Designing a minibinder for a Karamvirus membrane protein

The target is the lysis inhibition regulator membrane protein from Karamvirus.

Target sequence: MTLRALAAILFAATLISPVSAEEANFEQYADGAMAVYSKFKEPSKEESERFFSFIKQKWAASSCTTQCTEEGVHAGKQYVSLTKVKLENEI

Starting binder: SELLTKTLKTVFVAKEMADTVSIERLRAAAKEIVREIKAEMKEKGTETEDVEALSEEAVDGMSFDETIAYLEEIADLIYADEAANN

Co-folded model of the target and the binder:
């Protein structure tokens, strides 16, 4: 264990659940995107993978630090607009 | 389904943030999902042998990558259950 590793361990004891700001922001972004995904009418595995690939690309272009959930919702809605995926309660 | 959405989000976040997501948080999420799928499929009467075999205790022995693979297996079980719904 290097000195840096020892210091990180000691700080982890004071930060019981360390989550990087980037991880927290991505989780919020994903929450927003998945809120839109939850409205998809029985998405196949292939549709789901296309959706996640799209959201990953939008996240890579994003620099959100605030309102990441709203940006995630916006990205999910962009996917729907572009692909016309069927949503729950549509004919 | 809500459970499918939760499972897939967990996998998505873990894969994309693999350098920063703690294995302990991932295992905790996986255990919760195992509990939820067992409860949901038992209530619906669709609990298969594969679902019954899922184990929260098994998660404690899994690596980060093994936990992701387990969650992907669970997602596949949910896909199959939903396909059988009609």
């Amino acid at each position: 264990m290097t000195l840096r590793a020892l210091a990180a361990i000691l700080f982890a004891a004071t930060l019981i659940s360390p989550v990087s700001a980037e991880e927290a922001n991505f989780e919020q972004y994903a929450d927003g995107a998945m809120a839109v995904y939850s409205k998809f009418k029985e998405p196949s595995k292939e549709e789901s993978e296309r959706f996640f690939s799209f959201i990953k690309q939008k996240w890579a272009a994003s620099s959100c630090t605030t309102q990441c959930t709203e940006e995630g919702v916006h990205a999910g809605k962009q996917y729907v607009s572009l692909t016309k995926v069927k949503l729950e309660n549509e004919i | 389904s809500e459970l499918l959405t939760k499972t897939l989000k967990t996998v998505f976040v873990a894969k994309e943030m693999a350098d920063t997501v703690s294995i302990e948080r991932l295992r905790a999420a996986a255990k919760e999902i195992v509990r939820e799928i067992k409860a949901e499929m038992k209530e619906k009467g669709t609990e298969t042998e594969d679902v019954e075999a899922l184990s929260e205790e098994a998660v404690d022995g899994m690596s980060f990558d093994e936990t992701i693979a387990y969650l992907e297996e669970i997602a596949d079980l949910i896909y199959a259950d939903e396909a059988a719904n009609n």

All structures and binding outcomes here are computational predictions, and none has been measured.

Q: What does K9T/V21K do to the starting binder, our first parent?

A: It is predicted to weaken binding greatly. In the parent, binder Lys9 forms a salt bridge with target Asp31 and rests against Met34, while binder Val21 touches target Glu23. Threonine cannot keep that charge pair, but the candidate has no reliable placement, so the cause is uncertain.

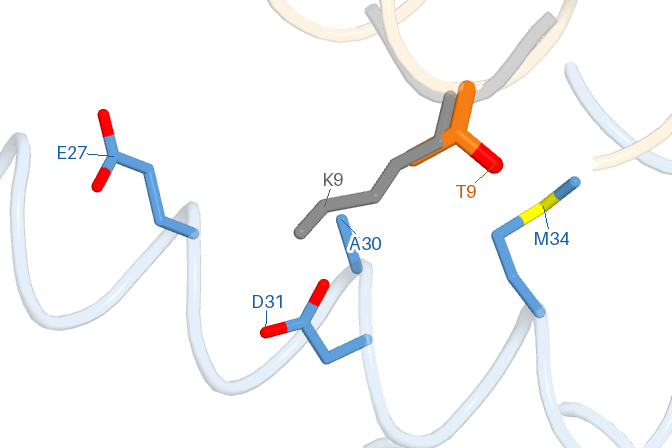
K9T near target Asp31 and Met34, with the old side chain gray, the new one orange and target residues blue. Dashes in these pictures mark polar contacts in a single prediction; the text follows the consensus of the predictions, so the two can differ.

Q: How does K9S/E16F fare?

A: The modelled interface deteriorates sharply, leaving no trustworthy pose. Glu16, on the binder's first helix with Lys9, normally lies against target Phe26 and pairs with Lys56. Removing both charges may cost the helix its anchoring.

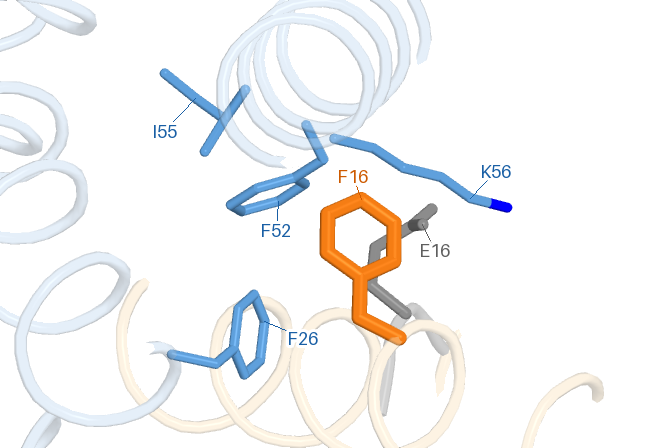
E16F beside target Phe26 and Lys56.

Q: What follows from V13Y/E16Q?

A: Binding is predicted to weaken. Binder Val13 touches only target Phe26, whereas tyrosine also reaches Ala30 and hydrogen-bonds to Asp31 and the Glu27 backbone. However, binder Gln16 loses the salt bridge to target Lys56, and binder Tyr79 its hydrogen bond to Ser48. These losses may outweigh the gains.

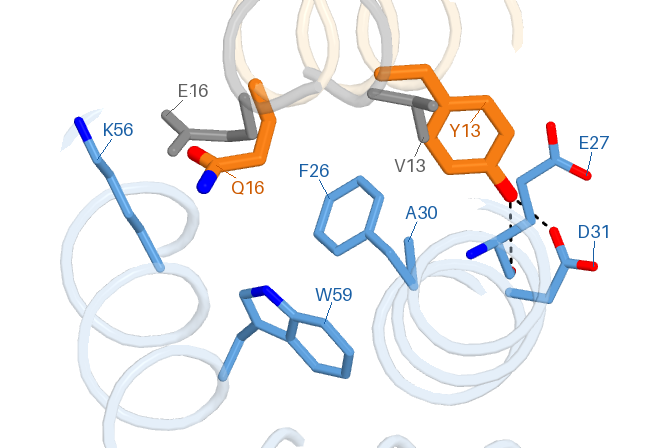
V13Y/E16Q with target Phe26, Glu27, Asp31 and Lys56.

Q: What about a pair of tyrosines, F12Y/E16Y?

A: The modelled interface deteriorates severely, and no dependable pose emerges. Binder Phe12 sits among target Phe26, Ala30, Phe52, Ile55 and Lys56. A hydroxyl may suit this largely nonpolar pocket poorly, though the lost Glu16 charge could also be responsible.

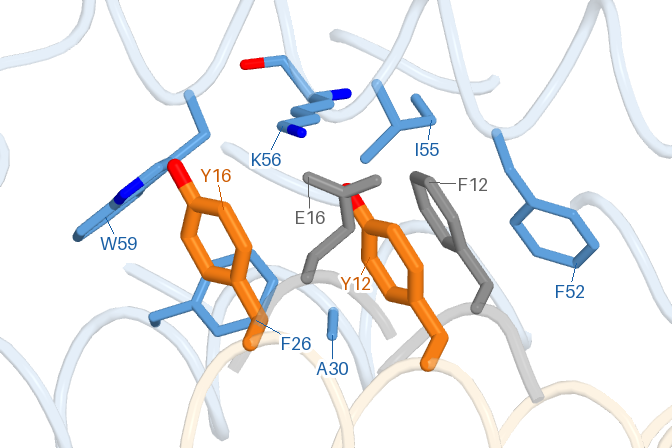
F12Y/E16Y among target Phe26, Phe52, Ile55 and Lys56.

Q: How does T5I/E16L compare with the parent?

A: It is predicted to weaken binding. Binder Ile5 keeps threonine's contacts with target Met34 and Tyr37 and adds Ser38. Binder Leu16 lies against target Phe26, Lys56 and now Trp59, but cannot form a salt bridge, suggesting that extra packing does not replace the charge pair.

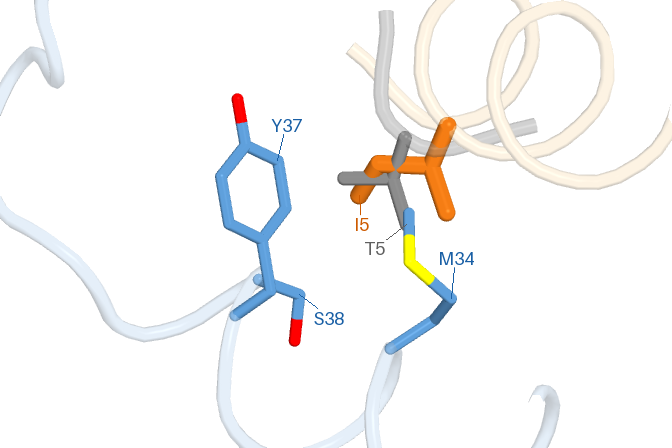
T5I beside target Met34, Tyr37 and Ser38.

Q: What does D76W/Y79E do on the binder's fifth helix?

A: The modelled interface deteriorates. Binder Trp76 trades aspartate's salt bridge with target Lys45 for packing against Lys45 and Ser48. Binder Glu79 only grazes target Pro43, giving up tyrosine's contacts with Ser44, Lys45 and Ser48. Either mutation could be at fault.

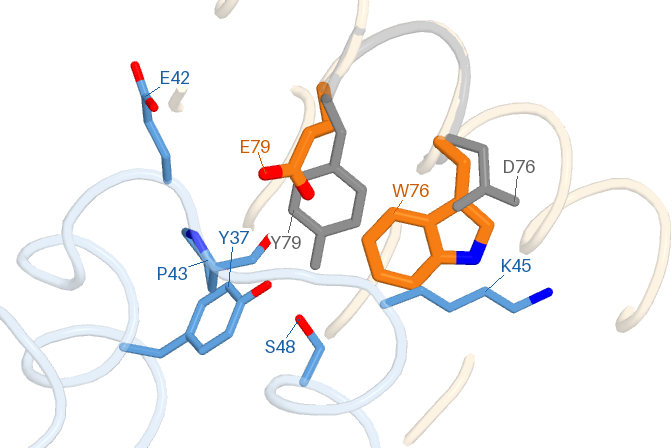
D76W/Y79E near target Pro43, Lys45 and Ser48, with the old binder overlaid on the new pose.

Q: And V13Y/D76Q?

A: This candidate is predicted to weaken binding greatly. Neutral Gln76 on the binder cannot keep the salt bridge to target Lys45, and binder Tyr13 adds bulk beside target Phe26. Without a credible pose, neither can be confirmed as the cause.

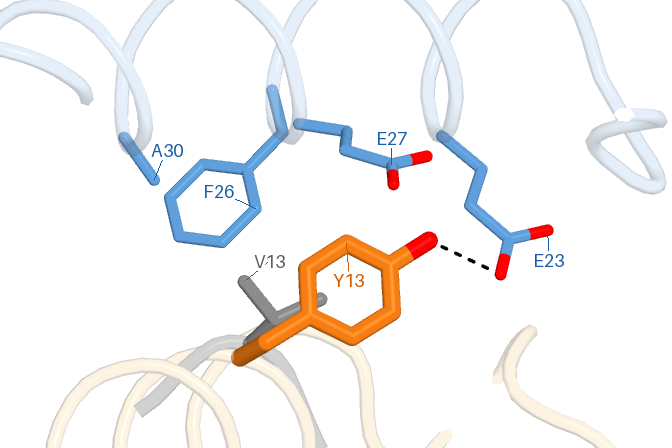
V13Y near target Phe26, Glu27 and Ala30.

Q: What happens with L4V/V13K?

A: The modelled interface deteriorates sharply. Binder Val4 loses leucine's faint touch on target Tyr37. Binder Lys13 keeps the contact with target Phe26 and pairs with Glu27, but binder Arg25 loses its own bridge to that glutamate. This exchange hardly explains so large a drop.

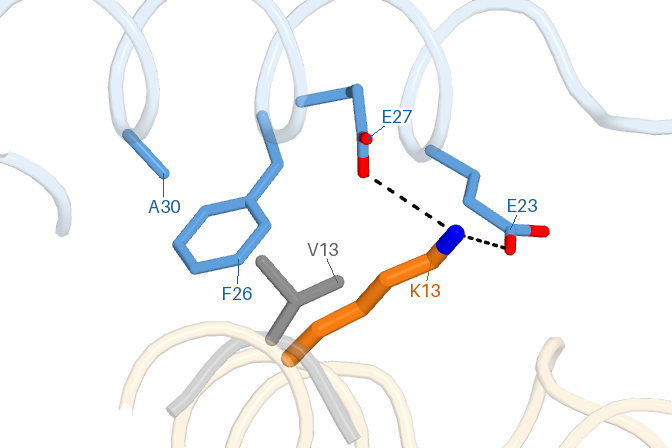
V13K beside target Phe26 and Glu27.

Q: How does Y79F/E82M fare?

A: It is predicted to strengthen binding, and becomes the parent. Binder Phe79 stays against target Ser44 and Lys45 while giving up the hydrogen bond to Ser48. Binder Met82 reaches target Glu42, where glutamate had no stable contact. Removing a negative charge near Glu42 may help, but neither mutation is tested alone.

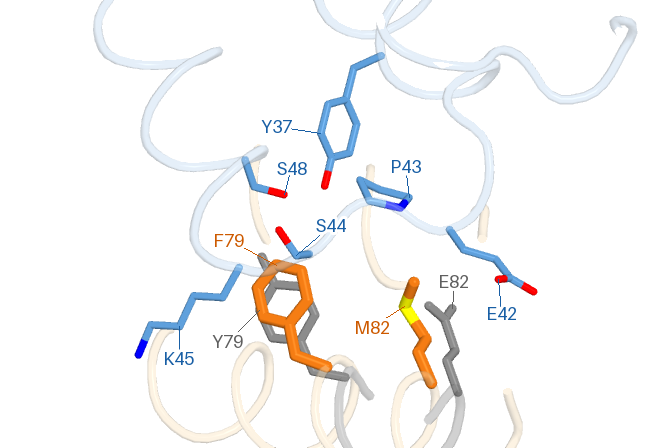
Y79F/E82M with target Glu42, Ser44, Lys45 and Ser48.

Q: What does L4V/M17G do to this new parent?

A: The modelled interface deteriorates greatly. Binder position 4 only brushes target Tyr37 either way. Binder Met17 spans target Glu22, Glu23 and Phe26, whereas glycine scarcely reaches Phe26. Lost packing is a likely cause, and glycine can also loosen a helix.

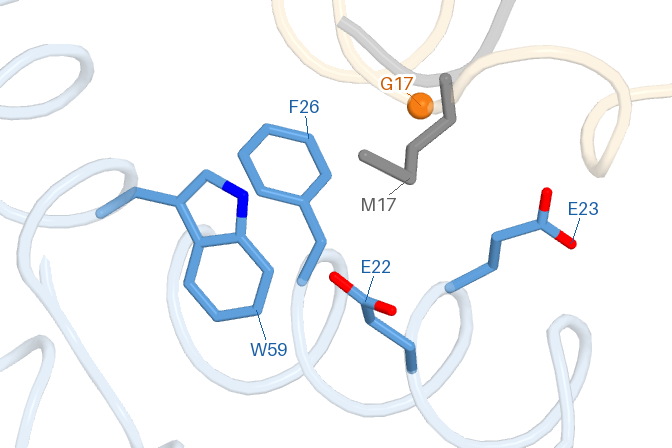
M17G near target Glu22, Glu23 and Phe26.

Q: What comes of F12W/R25N?

A: Binding is predicted to weaken. Binder Trp12 stays in the target pocket, gaining Met34 and losing Lys56. On the binder's second helix, Asn25 touches target Leu15 in place of arginine's salt bridges to Glu23 and Glu27. That acidic patch probably prefers a positive partner.

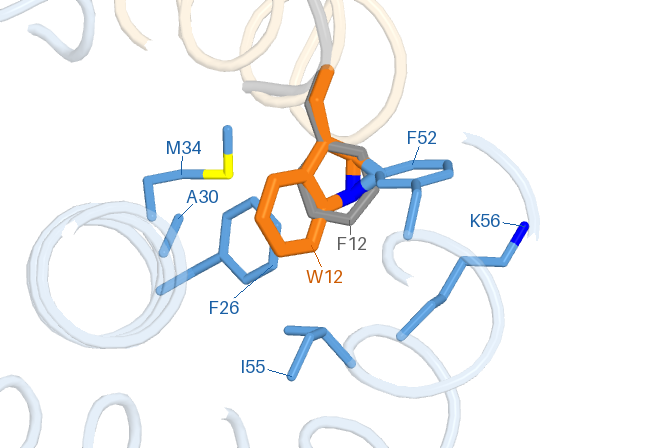
F12W among target Phe26, Met34 and Phe52, with the old binder overlaid on the new pose.

Q: What is the effect of L8Y/E16Q?

A: The modelled interface deteriorates severely. Binder Leu8 nestles against target Tyr37 and Phe52, while tyrosine keeps Phe52 but exchanges Tyr37 for Ser48. Binder Gln16 again gives up the pairing with target Lys56. Both changes plausibly contribute.

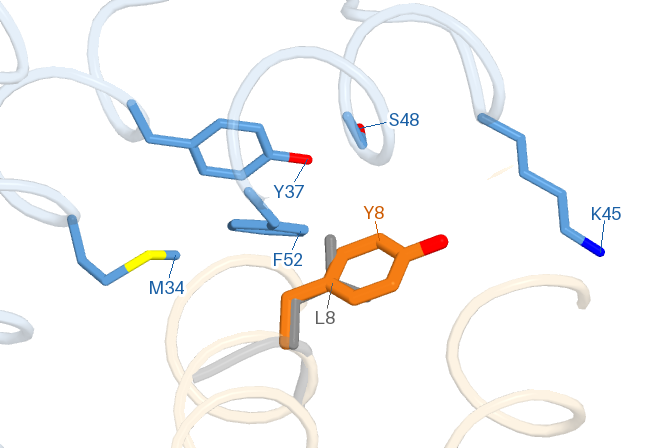
L8Y near target Tyr37, Ser48 and Phe52.

Q: How about L8F/K9N?

A: It is predicted to weaken binding greatly. Binder Phe8 also leaves target Tyr37 for Ser48, suggesting that the ring itself drives the shift. In this parent, binder Lys9 forms salt bridges with target Glu27 and Asp31, which asparagine replaces with a hydrogen bond to Asp31 while still touching Met34.

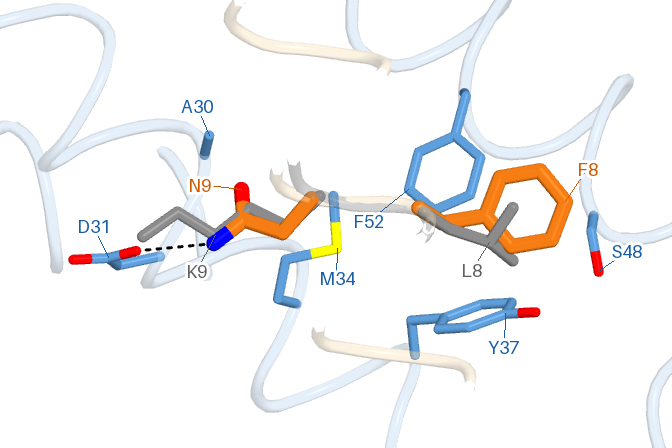
L8F/K9N near target Asp31, Tyr37 and Ser48, with the old binder overlaid on the new pose.

Q: Where does F79D/M82Q lead?

A: The modelled interface deteriorates sharply, and the binder cannot be placed with confidence. Polar side chains replace the ring against target Ser44 and Lys45 and the methionine against Glu42. Nonpolar packing may matter here despite the target's nearby charges.

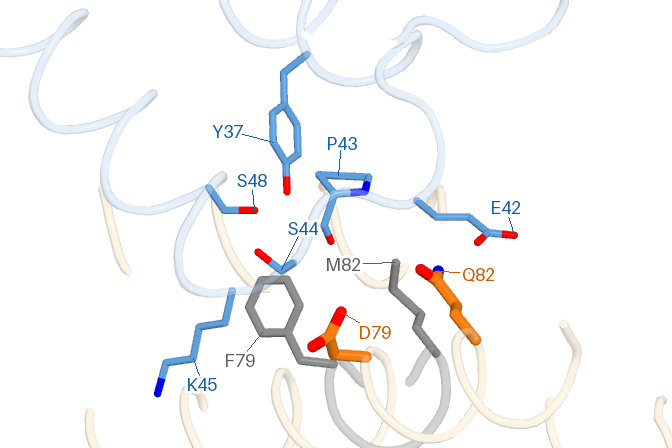
F79D/M82Q beside target Glu42, Ser44 and Lys45.

Q: What happens with T5I/T20K?

A: The modelled interface improves, and this candidate becomes the parent, retaining Y79F/E82M. Binder Thr5 touched only target Met34 in the previous parent, whereas isoleucine also covers Tyr37 and Ser38. In a binder loop, Lys20 swaps threonine's hydrogen bond to target Glu23 for a salt bridge with Glu22. Elsewhere, binder Met17 gains target Trp59 and binder Met82 leaves Glu42. Added packing and charge pairing may both help.

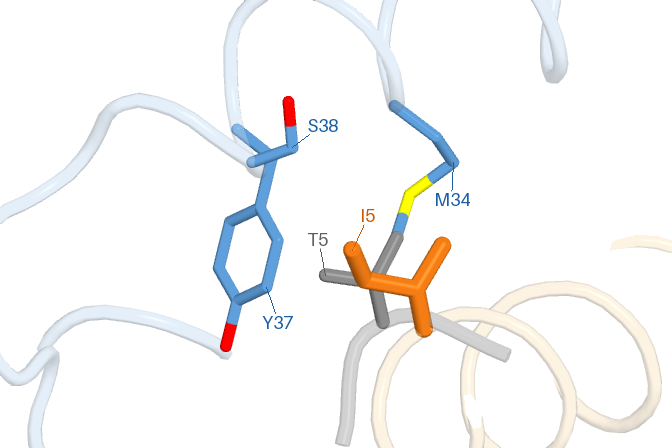
T5I with target Met34, Tyr37 and Ser38.

Q: How does L8I/K9R compare?

A: Binding is predicted to weaken. Binder Ile8 keeps target Tyr37 and Phe52 and adds Met34. Binder Arg9 still pairs with target Asp31 but loses Glu27 and Met34, although binder Arg25 picks up Glu27. Either arginine's reduced contact or the fit of isoleucine's different branching could be the cost.

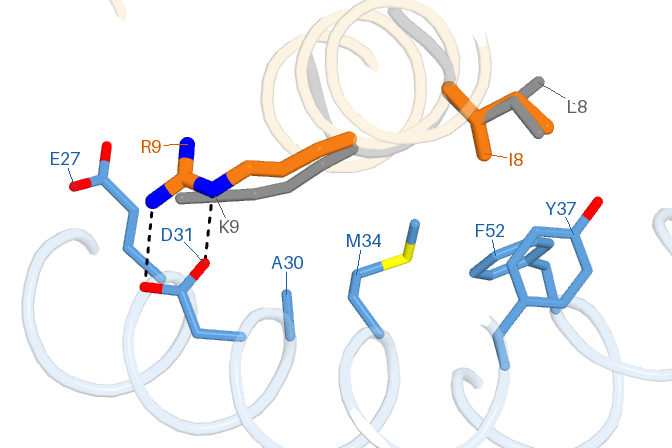
L8I/K9R with target Glu27, Asp31, Met34 and Tyr37.

Q: What does R25E/F79Y do?

A: The modelled interface deteriorates greatly. Binder Arg25 hydrogen-bonds to the backbone of target Ser17, rests on Val19 and pairs with Glu23. Glutamate keeps none of this and is probably repelled by the acidic patch. Binder Tyr79 regains its hydrogen bond to target Ser48 without rescuing the candidate.

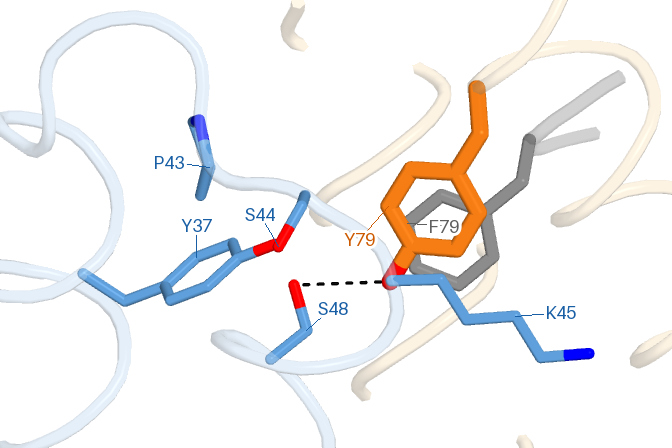
F79Y beside target Ser44, Lys45 and Ser48.

Q: What follows from K9R/K20M?

A: Predicted binding is about unchanged, so the parent stays. Binder Arg9 holds target Asp31 and Met34 but loses Glu27. Binder Met20 lies against target Glu22 and Glu23 without lysine's salt bridge. These lost charge pairs may be dispensable, or the new packing may offset them.

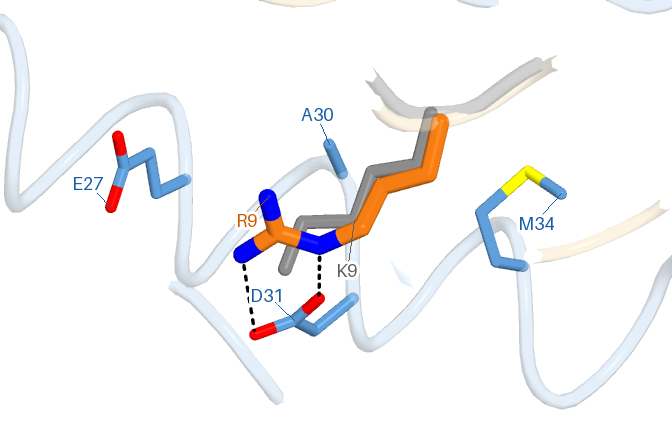
K9R near target Glu27, Asp31 and Met34.

Q: How does L8Y/K9N fare?

A: It is predicted to weaken binding greatly. Binder Tyr8 again trades target Tyr37 for Ser48. Binder Asn9 keeps target Met34 and hydrogen-bonds to Asp31, but the salt bridges disappear. As with L8F/K9N, the effects of the aromatic ring and the missing charge cannot be separated.

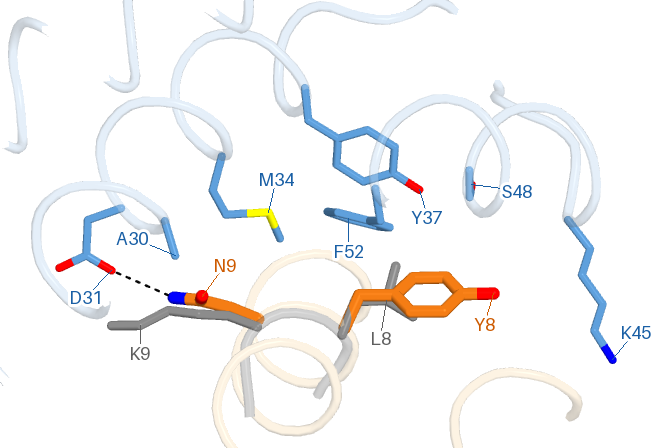
L8Y/K9N among target Asp31, Tyr37, Ser48 and Phe52.

The best design carries T5I/T20K/Y79F/E82M and is predicted to bind much more strongly than the start, with a confidently modelled interface.

Final binder: SELLIKTLKTVFVAKEMADKVSIERLRAAAKEIVREIKAEMKEKGTETEDVEALSEEAVDGMSFDETIAYLEEIADLIFADMAANN

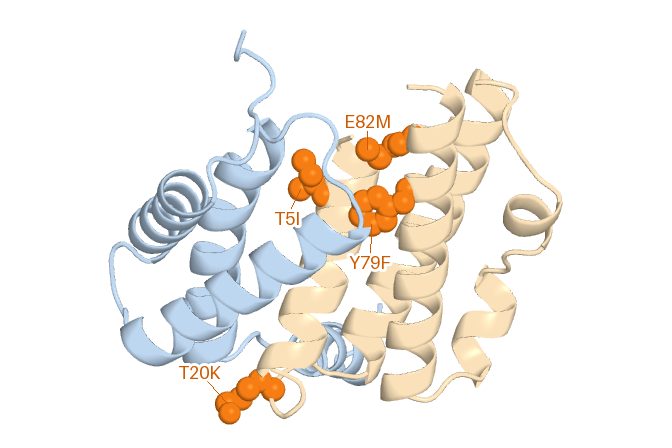
The final complex, with the target pale blue, the binder pale orange and the side chains changed by T5I/T20K/Y79F/E82M as orange spheres.

The predictions favor a nonpolar face on the binder's first helix. Its Phe12 fills the pocket around target Phe26, Phe52 and Ile55, its Leu8 meets target Tyr37 and Phe52, and its Val13 and Met17 cover target Phe26. Binder Ile5 extends this face over target Met34, Tyr37 and Ser38. On the fifth helix, the favored pair is Phe79, against target Ser44 and Lys45, with Met82, although the methionine's contact does not persist.

Around this core, the predictions favor complementary charges: positive binder residues at 9 and 25 for target Asp31 and Glu23, and negative ones at 16 and 76 for target Lys56 and Lys45. Binder position 20 appears more tolerant, taking lysine or methionine. Since mutations always come in pairs, these preferences are inferences. They argue against removing those charges, placing an aromatic ring at binder position 8, enlarging 12 or 13, shrinking 17 to glycine or making 79 acidic.